The target was a bacterial protein annotated as thrombopoietin receptor.

Target sequence: MKTKADLDAIIPTLVELIRNNDHEIGESYYEQDEDGWGRCDDSTTNYLCYEEDGWLIEVTYECCGEWDNDPGDYWTPPSCDLRRAWGEVTEITATHYDEDIDEESEFSEEDVNKLWIALDEELKDIA

Starting minibinder sequence: MSMAARYRIYKRAGGKLSKDEFERRFNAEAAEWIERARAEKRERVGSTKPLSKSKIEYIAYEALKDFIRRLQ

Predicted complex (target, then binder):
Amino acid sequence: MKTKADLDAIIPTLVELIRNNDHEIGESYYEQDEDGWGRCDDSTTNYLCYEEDGWLIEVTYECCGEWDNDPGDYWTPPSCDLRRAWGEVTEITATHYDEDIDEESEFSEEDVNKLWIALDEELKDIA
Amino acid sequence: MSMAARYRIYKRAGGKLSKDEFERRFNAEAAEWIERARAEKRERVGSTKPLSKSKIEYIAYEALKDFIRRLQ
């Protein structure tokens, strides 16, 4: 008899994986608006996939950075330095496939929400 | 995501290609999407920094969804 897969049991593994993921941080740029040049912070979509032991967990998250941009001058080259970065989960898909009984499991909103909160906490400071 | 997992998803959605042919075509299309993203980054911000692995994997994830959507 096989026990039902438990999403809660792998949350620590997923937290470690997102912590160590190679995040694409949103880039900032200067753009002109009605008041002159302004600084804009941008975000970009990131992805984490965990595929082990029948698990397939897919997490989509947005990462944003706050940048210190210096356009430079004749003697000083431009520079762009990341001041801080953070992320926010936007989608989680979690399934488990048990090949012995050819059955795919889905997970409760409560369990997925617990994972969601744990990953959001880890993403609060990523740079 | 492994190519094996991508192929299982493709077949479950009604895909007809062999594993080898799926892999070849998917890799070619995903590479186009990735290069388009690299070109856009260079044009938008002038950066020569490579895309992160997370972003490349996201692009591949979107490419798989597009590949499957075209099965109908």

All structures and effects on binding described here were computed rather than measured.

The first design carried K53T, in the binder's third helix, where the lysine had hydrogen-bonded to target D22 through its backbone. Predicted affinity improved over the starting binder. Threonine kept that bond, added another and packed against D22, suggesting that a short polar side chain suited this acidic loop. This design became the template, the best binder so far and the basis for further replacements.

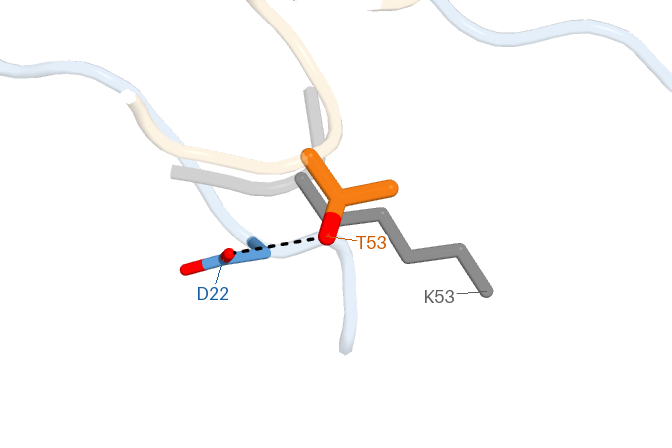
K53T beside target D22, with the old side chain in gray, the new one in orange and the target residue in blue. Here and below, any dashes link polar atoms that lie close in one sampled model; the discussion ignores those that don't recur across predictions.

In the binder's second helix, K41L replaced a lysine that formed salt bridges with target E24 and E27. The variant was predicted to lose affinity. Leucine found no stable partner, and binder S52 lost several contacts with target D22 and E24, so the charge pairing may also have steadied the binder's loop.

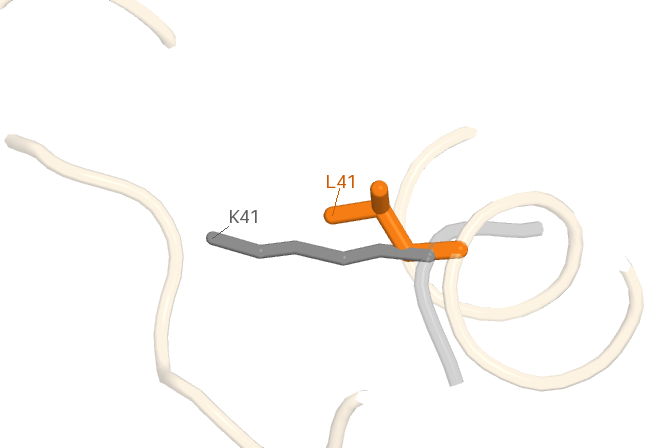
K41L, with the old binder superimposed on the new pose.

K41R exchanged the same lysine, paired with target E24 and E27, for another basic residue. The modelled interaction was weaker than the template's. Arginine bridged only to E24, and binder S52 again lost contacts, implying that side-chain shape mattered as well as charge.

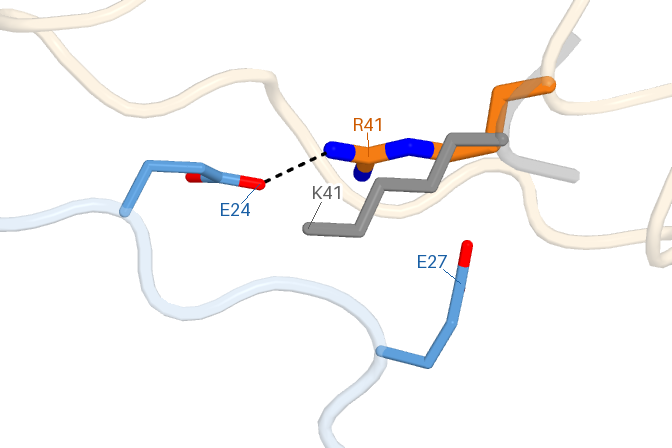
K41R with target E24 and E27.

K55R altered a third-helix lysine that rested against target E24. Its predicted effect was improved engagement of the target. Arginine packed against both E24 and T44 and hydrogen-bonded to the backbone of target T45, its broad guanidinium group probably helping it span loop and strand. The replacement joined K53T in the template.

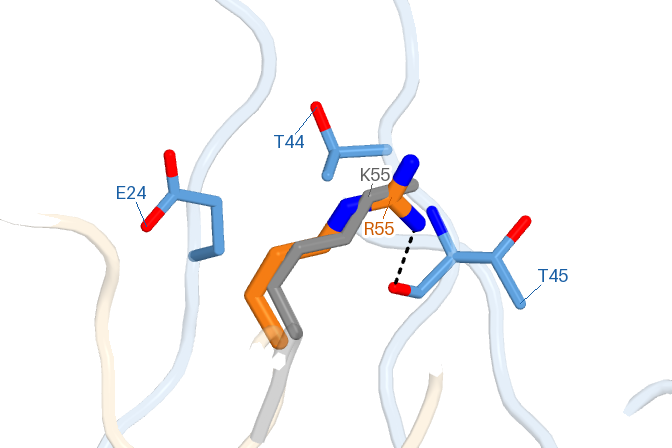
K55R with target E24, T44 and T45.

K41R was then introduced into this updated template, where the lysine still bridged target E24 and E27. It produced a computed loss in binding. Arginine again held only E24, while binder S52 and S54 each lost a hydrogen bond to the target backbone, consistent with a poorer fit along the acidic loop.

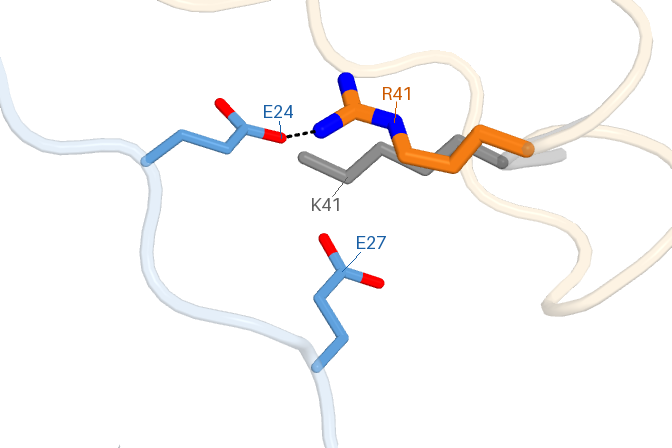
K41R in the template carrying R55, with target E24 and E27.

R12E reversed the charge of a first-helix residue that formed a salt bridge with target E104. Predicted affinity stayed about level, and the template was unchanged. Glutamate made no lasting contact with the target, which suggested that the bridge had contributed little.

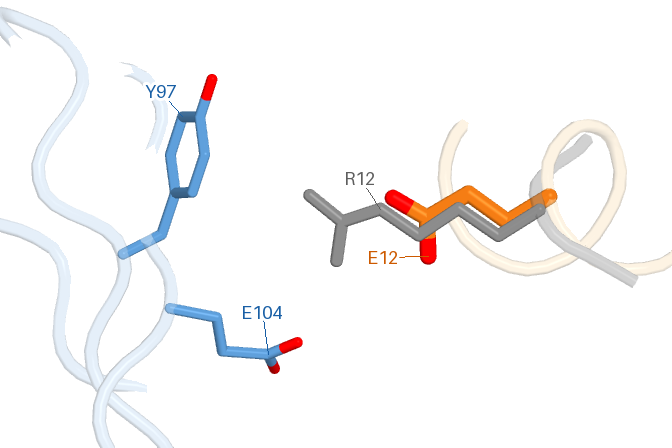
R12E with target Y97 and E104.

R55M replaced the binder arginine that lay against target E24 and T44 and bonded to the T45 backbone. The variant suffered a large loss of predicted affinity. Methionine only grazed these residues, and binder S52, T53 and S54 each lost a contact. A long side chain unable to donate hydrogen bonds apparently could not anchor this region.

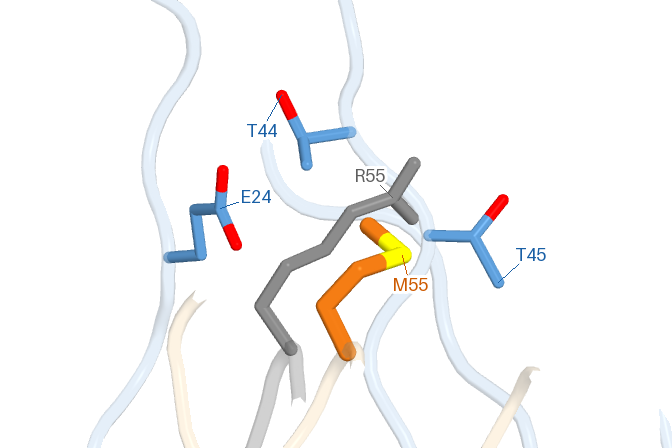
R55M with target E24, T44 and T45.

Near the binder's N terminus, S2H replaced a loop serine that hydrogen-bonded to target E51 through both backbone and side chain. The resulting interaction was predicted to be far weaker than the template's. Histidine lay against target C49 and made neither bond, probably because its ring could not fit where the small hydroxyl had.

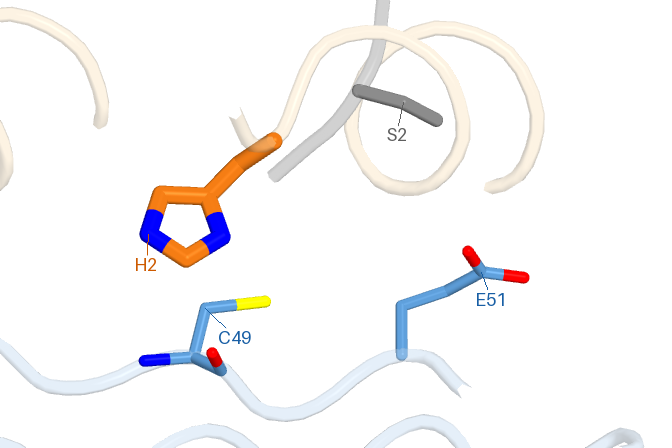
S2H with target C49 and E51.

Y61W enlarged a third-helix aromatic residue that packed against target Y47 and E58. Modelled engagement was comparable to that of the template, which was kept. Tryptophan touched the same two residues, so the additional ring surface seemed to offer nothing useful.

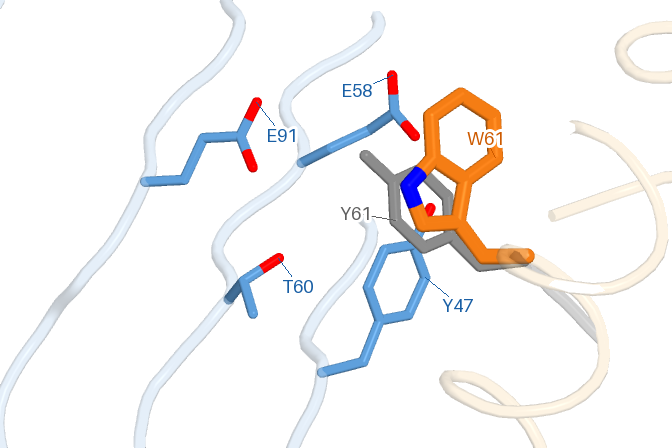
Y61W with target Y47, E58, T60 and E91.

S54L replaced a third-helix serine that hydrogen-bonded to target N46 and to the backbones of D22 and Y47. It reduced predicted binding. Leucine merely packed against D22, and binder K41 lost both salt bridges, although binder R55 gained one with target E24. The bulky nonpolar group likely disturbed a closely fitted polar site.

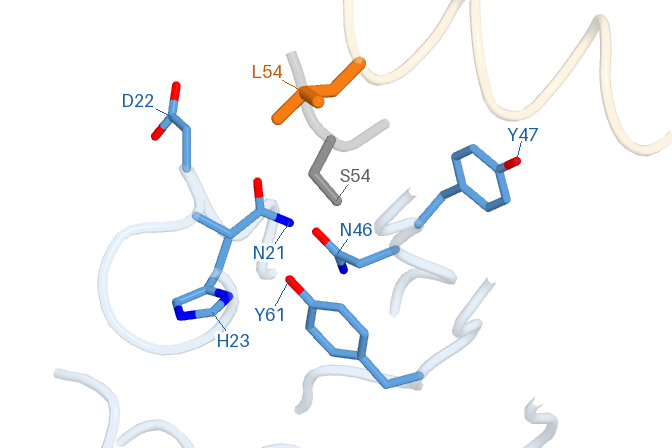
S54L with target N21, D22, H23, N46, Y47 and Y61.

In the second helix, R44K replaced an arginine paired with target D42. Computed affinity was essentially retained, and the template stood. Lysine preserved the salt bridge and lay against target Y29, suggesting that either basic residue could serve.

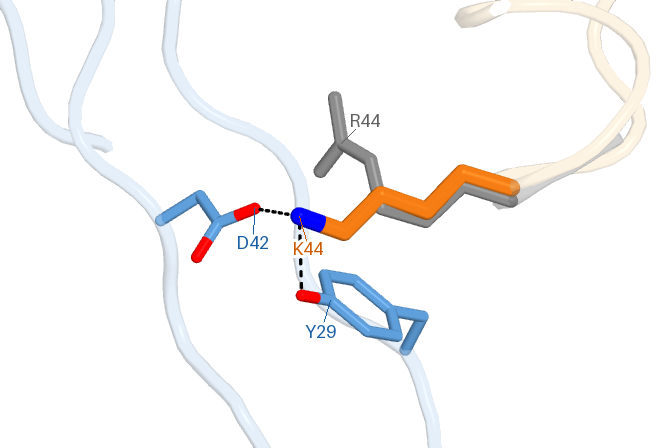
R44K with target Y29 and D42.

V45A shortened the neighbouring binder residue, which touched target E27 and Y29. The variant roughly kept its predicted affinity but was not adopted. Alanine still reached E27, and the lost contact with Y29 appeared dispensable.

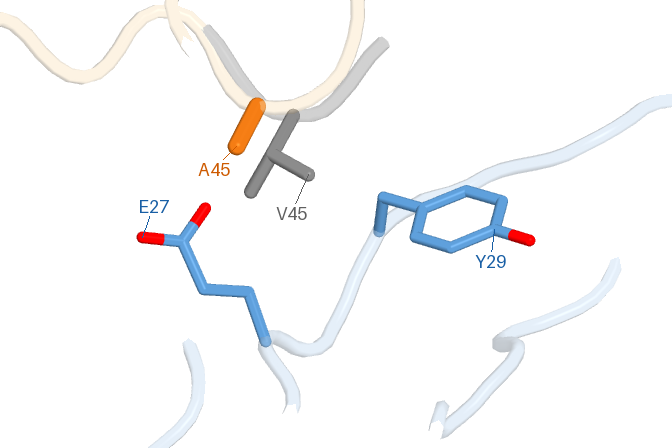
V45A with target E27 and Y29.

Y58H replaced a third-helix tyrosine lying across target strand residues T45, Y47 and T60. With histidine, the binder was expected to bind more weakly than the template. The smaller ring no longer reached T60, and binder R55 lost its bond to the T45 backbone. Tyrosine may therefore have both covered the sheet and helped position nearby contacts.

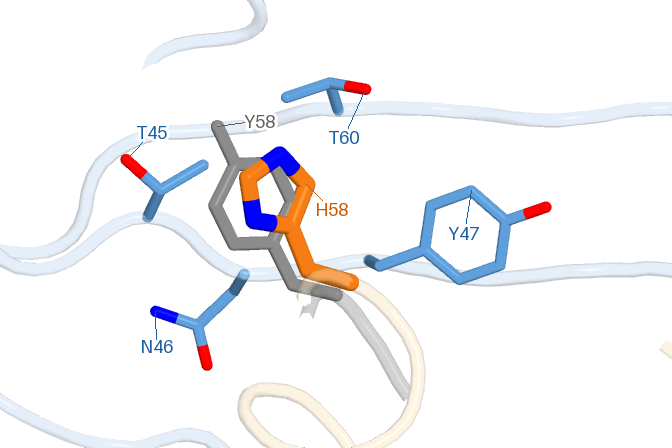
Y58H with target T45, N46, Y47 and T60.

K41D put an acidic residue in place of the binder lysine that bridged target E24 and E27. Predicted engagement fell sharply. Aspartate sat close to the like-charged E24, and binder S52 again lost contacts. Repulsion, added to the missing bridges, plausibly made this more costly than leucine or arginine.

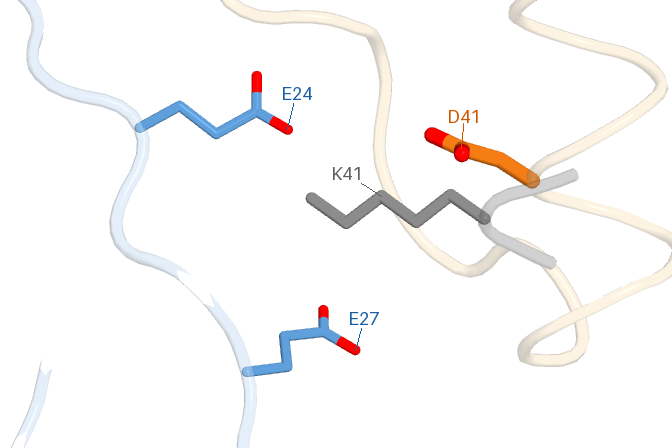
K41D with target E24 and E27.

Y61A removed the third-helix ring that rested on target Y47 and E58. Introduced into the template, it produced a gain in predicted binding and was carried forward. Alanine touched only Y47, while binder M1 gained a contact with target L56. That contact had also appeared in poorer designs, so the contacts did not readily explain the gain. Together with the neutral tryptophan result, it suggested that no ring was needed here.

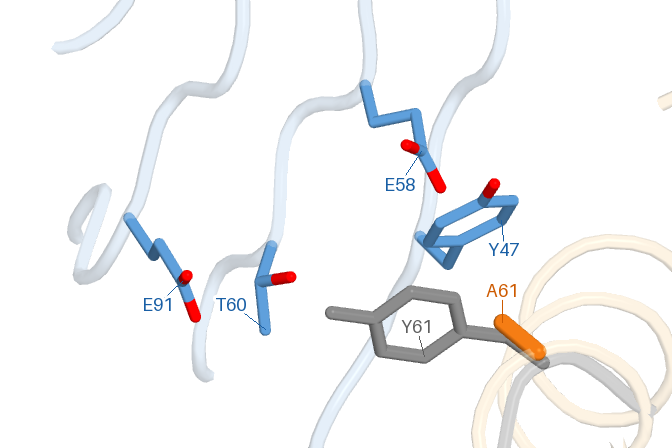
Y61A with target Y47, E58, T60 and E91.

R44K was revisited in the template carrying A61, where the arginine paired with target D42 and both packed against and hydrogen-bonded to target Y29. Predicted affinity was about the same, and the replacement was not kept. Lysine preserved the packing and the salt bridge without the hydrogen bond, which was presumably of little value.

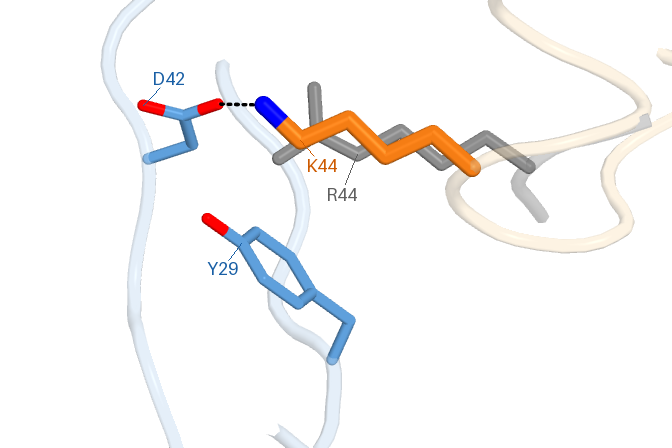
R44K in the template carrying A61, with target Y29 and D42.

The best design thus combined K53T, K55R and Y61A. Its interface was modelled with confidence, and it was predicted to bind far better than the starting binder.

Final sequence: MSMAARYRIYKRAGGKLSKDEFERRFNAEAAEWIERARAEKRERVGSTKPLSTSRIEYIAAEALKDFIRRLQ

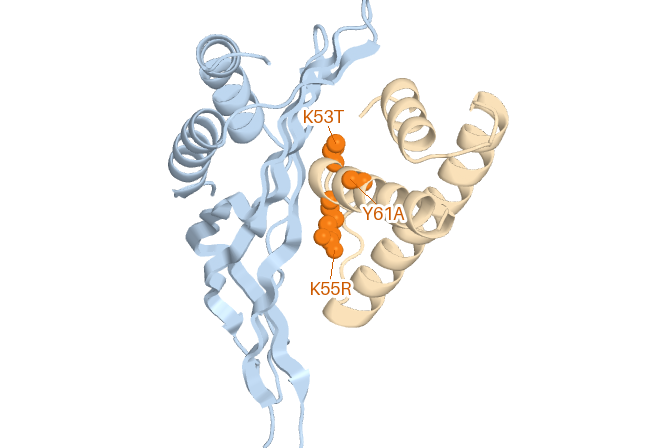
The final complex, with the target in pale blue, the binder in pale orange and the side chains of T53, R55 and A61 as orange spheres.

Overall, the predictions favored a binder that met the target's acidic loop (D22 to E27) and nearby strand (T44 to Y47) with closely fitted polar groups. Binder positions 52 to 55 formed the core, with small hydroxyl-bearing residues at 53 and 54 and arginine at 55 to reach the strand backbone. S52 was never replaced, but it lost contacts in many of the poorer designs. Around this core, the preferred binder residues were lysine at 41 facing target E24, tyrosine at 58 across the sheet, and serine at 2 for target E51.

Elsewhere the predictions were more permissive: binder position 44 accepted either basic residue, 45 tolerated alanine, 12 tolerated charge reversal, and 61 did better with alanine than with either aromatic residue. They argued against bulk at 2 or 54, a smaller ring at 58, a nonpolar side chain at 55, and every tested departure from lysine at 41, above all a negative charge.